Researcher: How can an antibody cover a strip of hydrophobic strand residues while satisfying the backbone and charged groups beside it? The target is the chaperone NapD from Gammaproteobacteria.

Target sequence: MNICSAIVHAKPEMAGVVRTDLERFPGVEIHGGVEEGKLIVTLEGENDDALADTMAEFNDVTGVINTVMIYHYCAEESADEEVSK

Starting Fv: VH: EVQLVQSGAEVKKPGSSVKVSCKASGYTLNNYAISWVRQAPGQGLEWMGVILFTSGRTNYAQKFQGRVTITADESTSTAYMELSSLRSEDTAVYYCARHPILGPEFVTYWGQGTLVTVSS VL: NFMLTQPHSVSESPGKTVTISCTRSSGSIALFAVQWYQQRPGSAPTTVIYENNERPSGVPDRFSGSIDSSSNSASLTISGLKTEDEADYYCQSVSLSSGADVFGGGTKLTVL

Folding the sequences together gives this model.
């Protein structure tokens, strides 16, 4: 399970619609910035290829100007399972 | 204002281990990462690994996999980096750096650094 | 994986402008935020630019950052150079494929 944070820049007049459309992607949460058109987004996925594919789809959402990844984390699956035992 | 305070300098022998601490003070943002970066004398910055502070999830650079362990104690707001099987080329200043994951400002803050000297 | 390539050193006179480049070897520079760190001798790095072109509070506006998709590079520009700007400068971005922070090799700025 991999997590990244990104900024999705949206046309200001479309920021609310962009937020709604981004929230439809699985593993996506919006944490603020809608009024400024600078949406702070976290994205959770199974692997790095899935995250990359989802970020590419953000740029196809009407009203999105661009998407910039800020930080990336790749969780080690075996470490989590050992801790939970 | 975020401050990261690291433990003091250490002198180690080859084959031993070192554990460096990094305490966050002032304000803690629960959704942040602590990375560890080292700098050998006269050299550039070399990333070692990262921990997501509240979940304890880690990711290590391949070069250090098997020798580095990064942990966190949420109750004391302290992260730790332990490097084992030390060699002379591990002599460096070791930095912790805090990355806010959720913003709104994604400014990285750095600890003051901890010199680890490995000599026979 | 990718590399960030910086010139080894740059120099310029006080009051002038210098630009330090940071070229990404693979993947688009525009998709991954670039940070710039200043490191004075004997000191820890400090952030002078984040998110490609944002300045932390307290960093003077003579520091600016930009990206250029056509050359796949980022730039740190320092105008009105002062002697206290003499330092090593590092760019940094992230690797999606490895989850690692990637640093440029660093640039020594000399203010003559």
């Amino acid at each position: 399970m991999n997590i990244c944070s990104a900024i999705v820049h949206a046309k200001p007049e479309m920021a609310g619609v962009v937020r709604t459309d981004l929230e439809r992607f699985p593993g996506v949460e919006i944490h603020g910035g809608v009024e400024e058109g600078k949406l702070i987004v976290t994205l959770e996925g199974e692997n790095d290829d899935a995250l990359a594919d989802t970020m590419a789809e953000f740029n196809d959402v009407t009203g999105v100007i661009n998407t910039v990844m800020i930080y990336h984390y790749c969780a080690e699956e075996s470490a989590d399972e050992e801790v939970s035992k | 204002e975020v401050q990261l305070v690291q433990s003091g300098a250490e002198v180690k022998k080859p084959g031993s281990s070192v554990k460096v601490s990094c305490k966050a003070s002032g304000y803690t943002l629960n959704n942040y990462a602590i990375s560890w970066v080292r700098q050998a004398p006269g050299q550039g910055l070399e990333w070692m690994g990262v921990i997501l502070f509240t979940s304890g999830r880690t990711n290590y650079a391949q070069k250090f996999q098997g020798r580095v362990t990064i942990t966190a104690d949420e109750s004391t707001s302290t992260a730790y980096m332990e490097l084992s099987s030390l060699r002379s080329e591990d002599t460096a200043v070791y930095y912790c750096a805090r990355h806010p994951i959720l913003g709104p400002e994604f400014v990285t803050y750095w600890g003051q650094g901890t010199l680890v000297t490995v000599s026979s | 994986n990718f590399m960030l390539t910086q010139p080894h050193s740059v120099s310029e006179s006080p009051g002038k402008t210098v630009t330090i480049s940071c070229t990404r070897s693979s993947g688009s520079i525009a998709l991954f935020a670039v940070q710039w760190y200043q490191q004075r001798p004997g000191s820890a790095p400090t952030t002078v630019i984040y998110e490609n072109n944002e300045r932390p509070s307290g960093v003077p506006d003579r520091f600016s950052g930009s990206i250029d998709s056509s050359s796949n590079s980022a730039s740190l520009t320092i105008s009105g150079l002062k002697t206290e700007d003499e330092a090593d400068y590092y760019c940094q971005s992230v690797s999606l494929s490895s989850g690692a922070d990637v640093f440029g090799g660093g640039t020594k700025l000399t203010v003559l």

Modeller: All structures and binding outcomes here are computer predictions, based on how a model rates the interface, and none is measured. H: and L: mark the antibody's heavy and light chains; unprefixed residues are NapD's. Numbering is sequential along each chain. Each round edits the best design so far, the reference.

Researcher: What comes of H:p.Phe106Tyr in CDR-H3, with L:p.Val94Trp and L:p.Gly99Leu in CDR-L3?

Modeller: Predicted affinity is far lower. Originally H:Phe106 lies against Ile7, Ile40 and Ile70, L:Val94 meets Met69, and L:Gly99 grazes His72. Enlarging all three may crowd the interface, but no reliable pose emerges to show it.

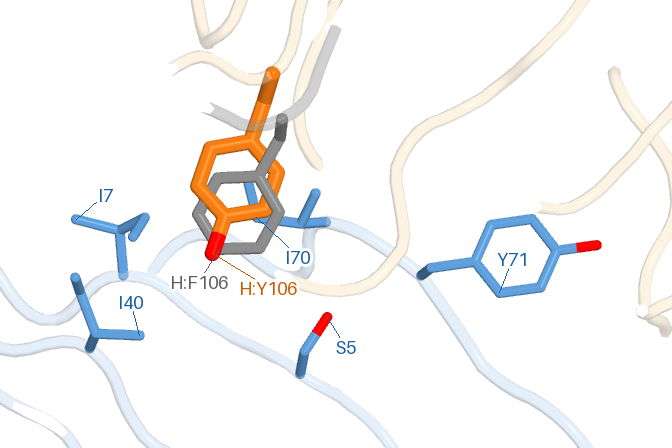
H:p.Phe106Tyr, old side chain gray and new orange, with NapD's Ile7, Ile40 and Ile70 in blue. Dashes in these pictures mark polar contacts in a single prediction; the text goes by what most predictions agree on, which may be fewer bonds.

Researcher: And H:p.Ile101Val with H:p.Phe106Leu, both in CDR-H3?

Modeller: The pair scores far below the reference, where H:Ile101 makes a backbone hydrogen bond to Ser5. The new placement is uncertain; smaller side chains may leave the hydrophobic patch underfilled.

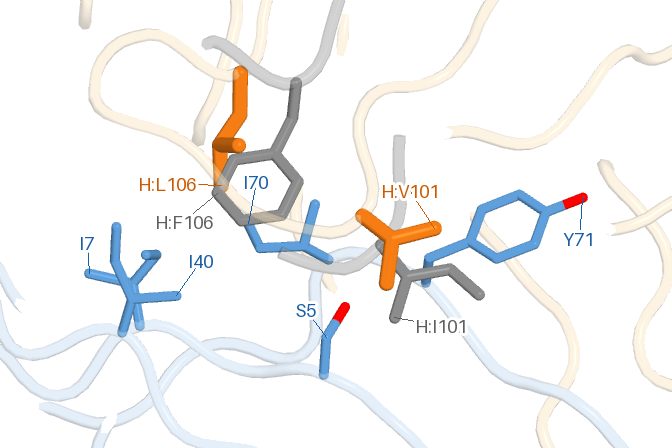
H:p.Ile101Val and H:p.Phe106Leu with Ser5, Ile7, Ile40 and Ile70.

Researcher: What about H:p.Pro104Glu in CDR-H3 and L:p.Ala30Gly in CDR-L1?

Modeller: They are predicted to weaken binding. The proline only brushes Ile40, and the alanine Thr67 and Val68. Both edits could loosen their loops, though there is no dependable structure to check.

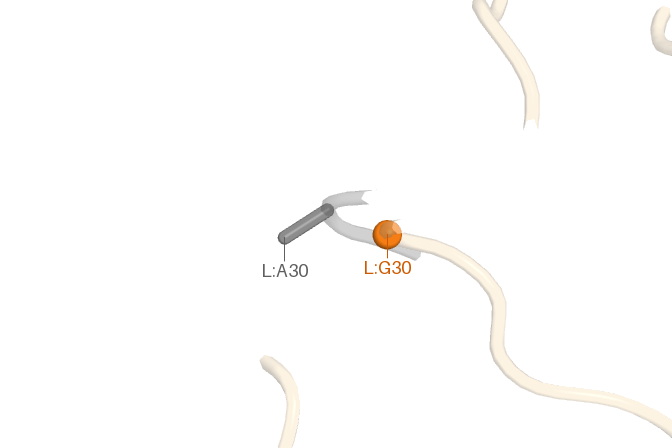
L:p.Ala30Gly, with no NapD residue near enough to draw.

Researcher: H:p.Leu52Asn in CDR-H2, with L:p.Asn52Ser in CDR-L2?

Modeller: Predicted affinity is about unchanged, so the reference stays. Tyr73 loses most of its contact with CDR-H2 but gains H:Ile101, perhaps in compensation. A faint light-chain contact with Val68 also goes.

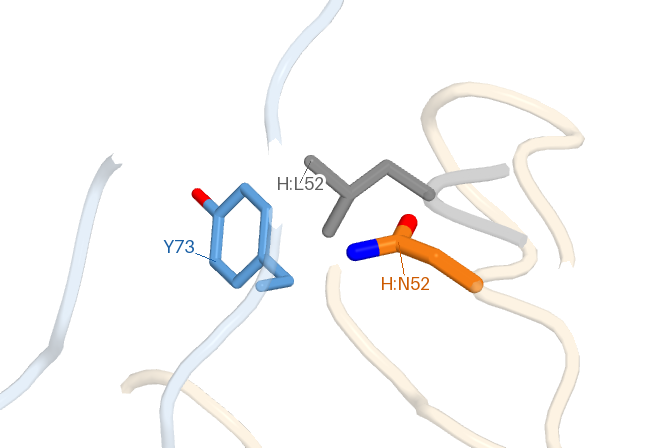
H:p.Leu52Asn beside Tyr73.

Researcher: How do H:p.Phe106Val and, in CDR-L1, L:p.Phe32Leu fare?

Modeller: This is expected to be a far weaker binder, and its pose is unresolved. Removing the rings that cover the isoleucine patch and Met69 probably sacrifices buried surface.

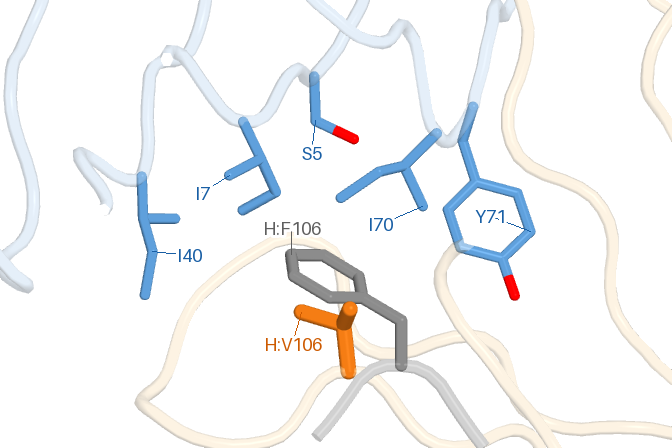
H:p.Phe106Val with Ile7, Ile40 and Ile70.

Researcher: And L:p.Ala33Val in CDR-L1, with L:p.Gly99Gln?

Modeller: The pair is predicted to strengthen binding and becomes the reference. L:Val33 keeps the backbone-to-backbone hydrogen bond with Met69 and extends its packing from Ile70 to Val68 and Met69, while H:Ile101 gains Tyr71. L:Gln99 has no stable contact, so valine's added nonpolar surface is the likelier cause. The gain comes despite lost hydrogen bonds to Tyr73.

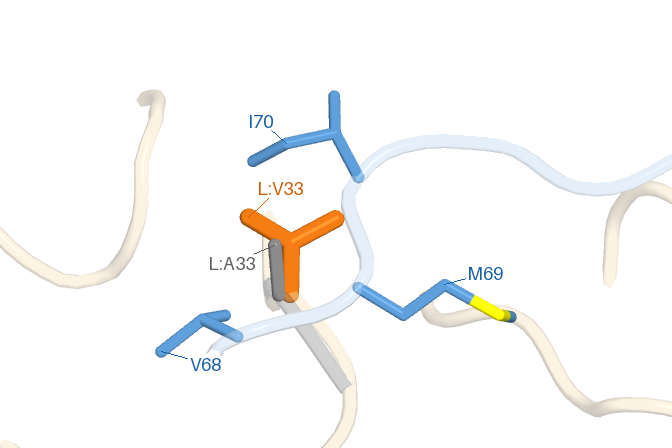
L:p.Ala33Val with Val68, Met69 and Ile70.

Researcher: What does L:p.Ser95Met do in CDR-L3?

Modeller: It scores below the reference. Serine skims Met69 and His72; methionine merely skims Ile70 and His72, apparently adding bulk without burying it.

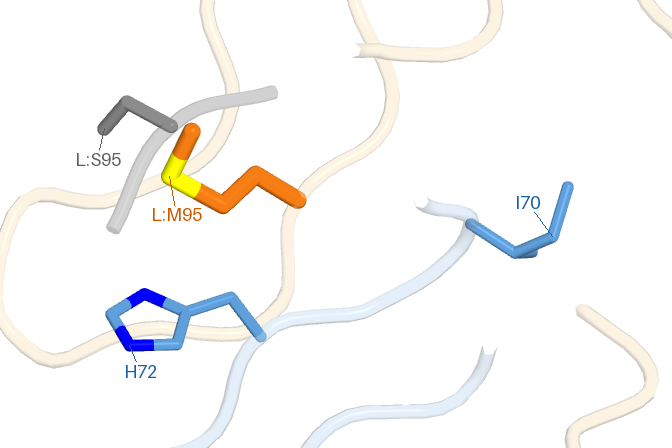
L:p.Ser95Met near Ile70 and His72, with the old binder laid onto the new pose.

Researcher: And H:p.Leu52Asp alone?

Modeller: Predicted affinity is higher, and the edit is carried forward. Leucine rests against Tyr73, whereas aspartate hardly reaches it. The contacts do not explain the gain, since asparagine withdraws similarly in the earlier, neutral pair.

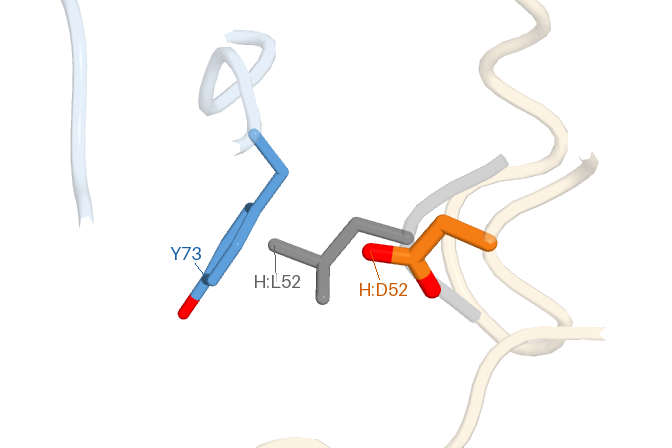
H:p.Leu52Asp beside Tyr73.

Researcher: What about H:p.Phe106Tyr with L:p.Leu31Phe and L:p.Val33Ile?

Modeller: That design is far inferior by the score and cannot be placed reliably. In the reference, L:Leu31 and L:Val33 both hydrogen-bond to the Met69 backbone. Bulkier residues might disturb that pairing, or the tyrosine hydroxyl might suit the isoleucine patch poorly.

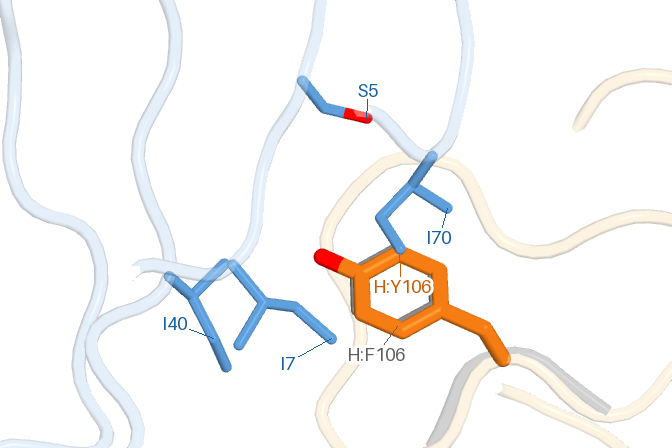
H:p.Phe106Tyr with Ser5, Ile7, Ile40 and Ile70.

Researcher: L:p.Val94Phe by itself?

Modeller: It is predicted to weaken binding greatly. Phenylalanine keeps valine's contact with Met69 and adds His72, so more contact need not help. The ring may strain a space sized for valine.

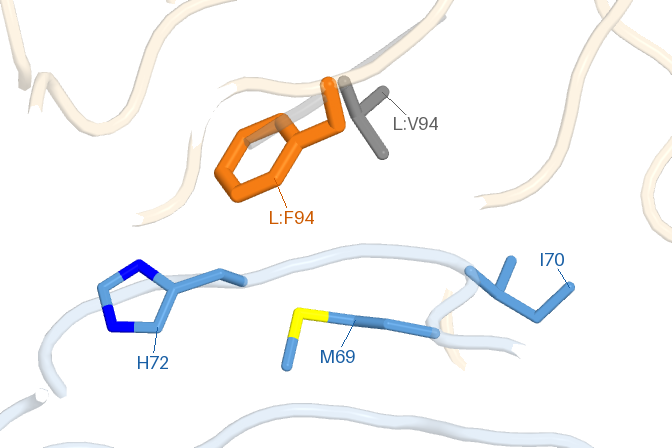
L:p.Val94Phe with Met69, Ile70 and His72.

Researcher: And H:p.Gly56Tyr in CDR-H2, with L:p.Ser95Tyr?

Modeller: Predicted affinity is lower. Neither tyrosine finds a lasting partner. L:Val94 gains Ile70, but L:Leu96 loses Ala52, suggesting an unhelpful adjustment of CDR-L3.

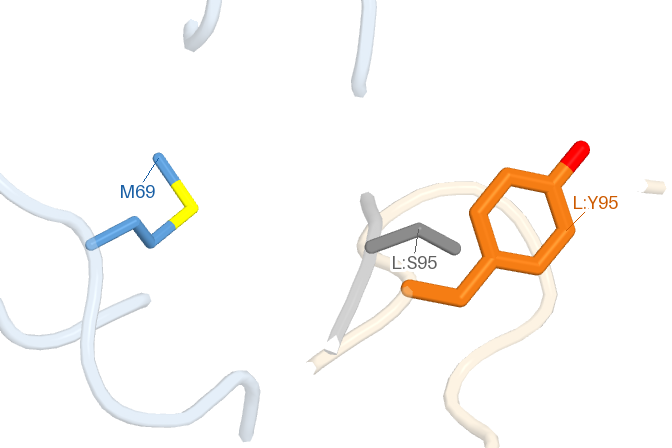
L:p.Ser95Tyr with Met69.

Researcher: How about H:p.Ser55Trp, L:p.Leu31Met and L:p.Ser98Arg?

Modeller: This is expected to be a stronger binder and becomes the reference. Neither serine holds a contact. Now H:Trp55 in CDR-H2 covers Ile3, Thr42 and Tyr71, while L:Arg98 in CDR-L3 meets Cys74 and forms a salt bridge with Asp80. L:Met31 retains the Met69 backbone bond and reaches Met55. The pose shifts, with H:Asp52 hydrogen-bonding to Tyr71 and H:Leu102 gaining Ile40. Any of the three edits may contribute.

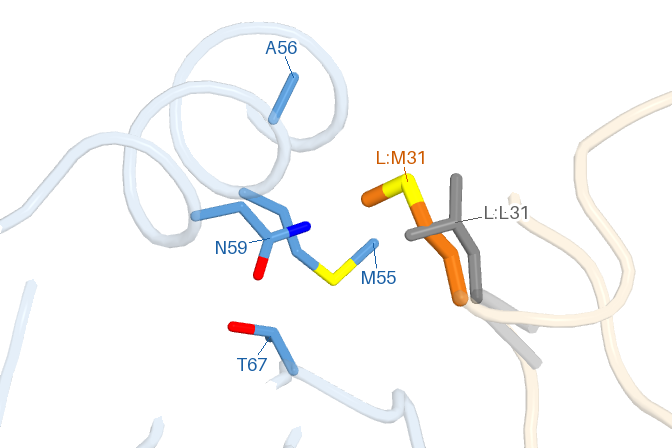
L:p.Leu31Met with Met55, Ala56, Asn59 and Thr67.

Researcher: What follows from L:p.Met31Ile with L:p.Ser97Leu?

Modeller: They score below the reference. L:Ile31 keeps the backbone bond but loses Met55, plausibly through shorter reach. L:Leu97 only grazes Asp48 and His72, giving up serine's backbone hydrogen bond to His72. Either loss could matter.

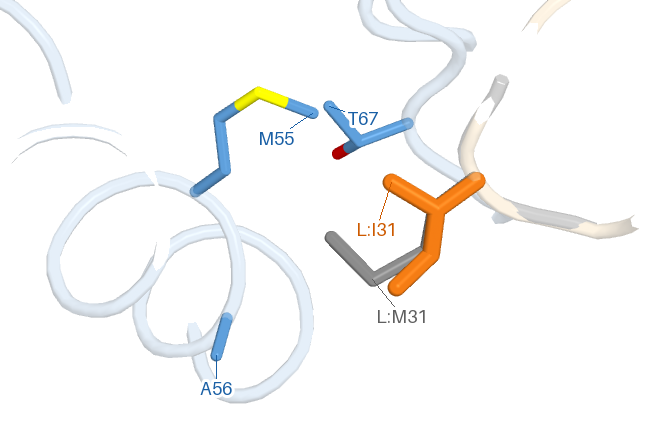
L:p.Met31Ile with Met55, Ala56 and Thr67.

Researcher: And H:p.Leu102Tyr in CDR-H3?

Modeller: It is expected to be a weaker binder. Leucine contacts His31 and Ile40; tyrosine keeps only His31. The pose shifts, parting H:Asp52 from Tyr71 and H:Trp55 from Thr42, perhaps to make room for the ring.

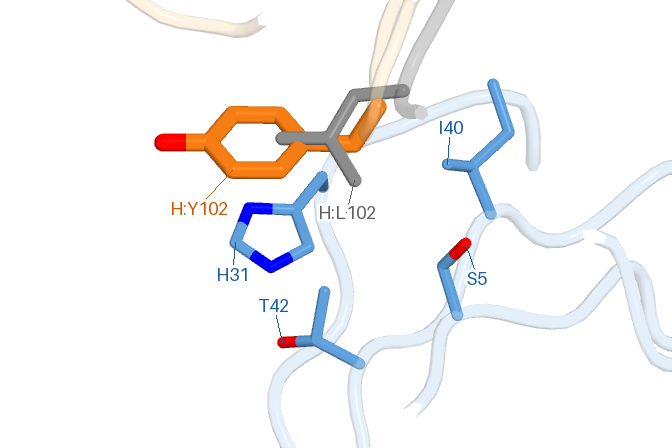
H:p.Leu102Tyr with His31, Ile40 and Thr42.

Researcher: H:p.Arg57Val in CDR-H2, with H:p.Leu102Thr and L:p.Phe32Met?

Modeller: Predicted affinity is far lower, with no trustworthy pose. H:Arg57 normally lies against Tyr73, H:Leu102 against His31 and Ile40, and L:Phe32 against Met69. The smaller replacements may thin all three contacts.

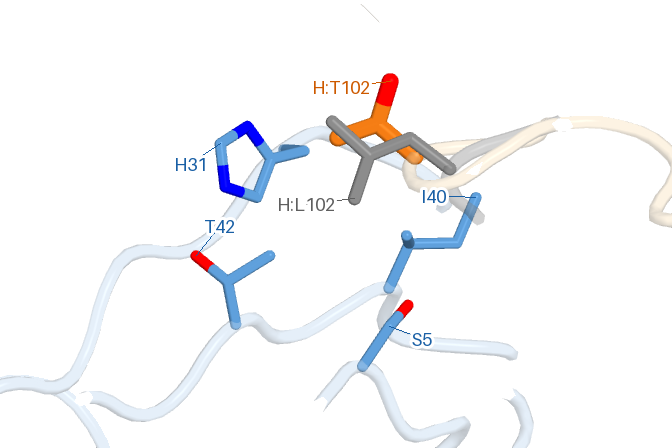
H:p.Leu102Thr with His31, Ile40 and Thr42.

Researcher: What does H:p.Pro100Trp do in CDR-H3?

Modeller: It is inferior by the score. Proline sits against Ile70, which tryptophan scarcely touches despite its size. The compact, rigid residue seems to fit better.

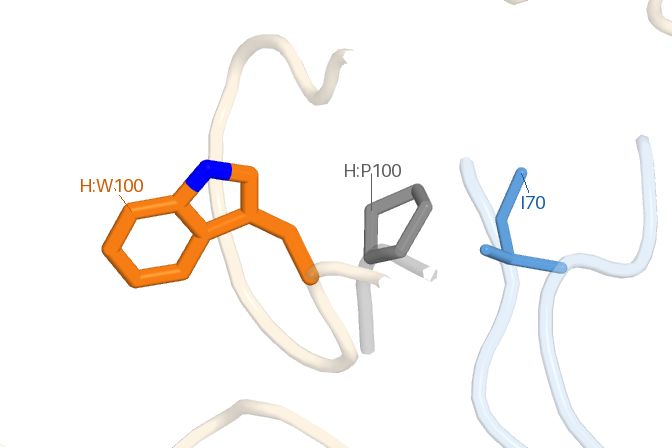
H:p.Pro100Trp beside Ile70.

Researcher: And H:p.Ile101Phe with L:p.Val33Ala?

Modeller: The pair is predicted to weaken binding. Phenylalanine keeps the Ser5 hydrogen bond and Tyr71 contact and adds Cys4, but alanine gives up packing against Val68 and Met69. The pose also moves, breaking the bond from H:Asp52 to Tyr71. Neither edit can be blamed separately.

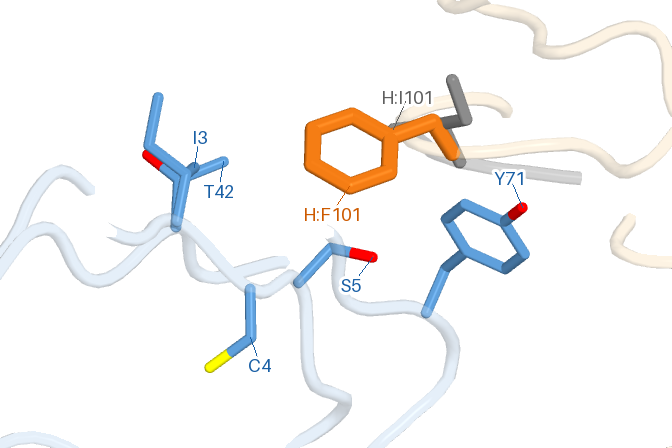
H:p.Ile101Phe with Cys4, Ser5 and Tyr71.

Researcher: What about H:p.Arg57Lys?

Modeller: It scores about level with the reference, which stays. Both residues lie against Tyr73, suggesting that either long, basic side chain serves.

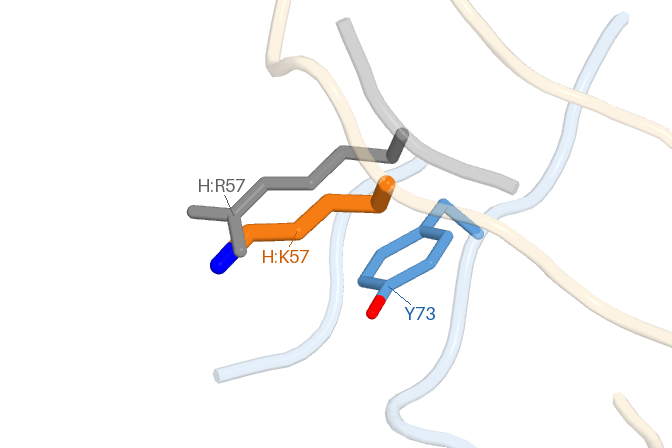
H:p.Arg57Lys beside Tyr73.

Researcher: Which design comes out best overall?

Modeller: The one carrying H:p.Leu52Asp, H:p.Ser55Trp, L:p.Leu31Met, L:p.Ala33Val, L:p.Ser98Arg and L:p.Gly99Gln. Its predicted affinity is far higher than the starting design's, and its interface is confidently modelled.

Final Fv: VH: EVQLVQSGAEVKKPGSSVKVSCKASGYTLNNYAISWVRQAPGQGLEWMGVIDFTWGRTNYAQKFQGRVTITADESTSTAYMELSSLRSEDTAVYYCARHPILGPEFVTYWGQGTLVTVSS VL: NFMLTQPHSVSESPGKTVTISCTRSSGSIAMFVVQWYQQRPGSAPTTVIYENNERPSGVPDRFSGSIDSSSNSASLTISGLKTEDEADYYCQSVSLSRQADVFGGGTKLTVL

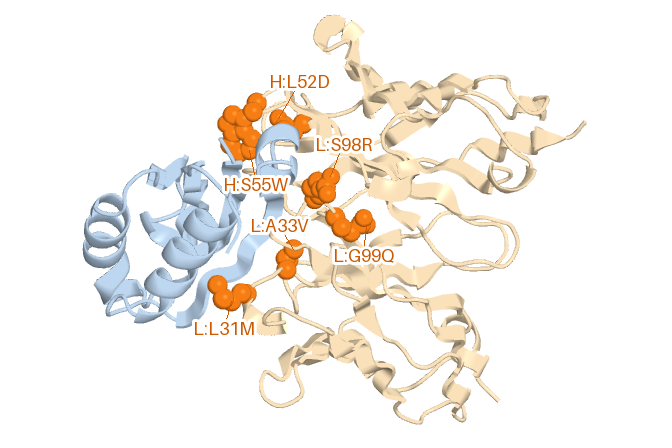
The whole complex, with NapD pale blue, the antibody pale orange and the changed side chains as orange spheres.

Researcher: So what does NapD want from a binder?

Modeller: The predictions favor backbone pairing with Met69, surrounded by closely fitted hydrophobic side chains: valine at L:33 and L:94, phenylalanine at L:32, and a long, flexible methionine at L:31. In CDR-H3 they favor proline at H:100, leucine at H:102 and phenylalanine at H:106 over Ile7 and Ile40. Every design replacing H:Phe106 scores far lower, although each also carries other edits.

Around that core, they favor aspartate at H:52 and tryptophan at H:55 by Tyr71, arginine or lysine at H:57, and arginine at L:98 facing Asp80. The gains at H:55, L:31 and L:98 are supported only as a group. The predictions argue against large rings at L:94, H:100 and H:102, bulk at L:95, and shrinking several core side chains at once.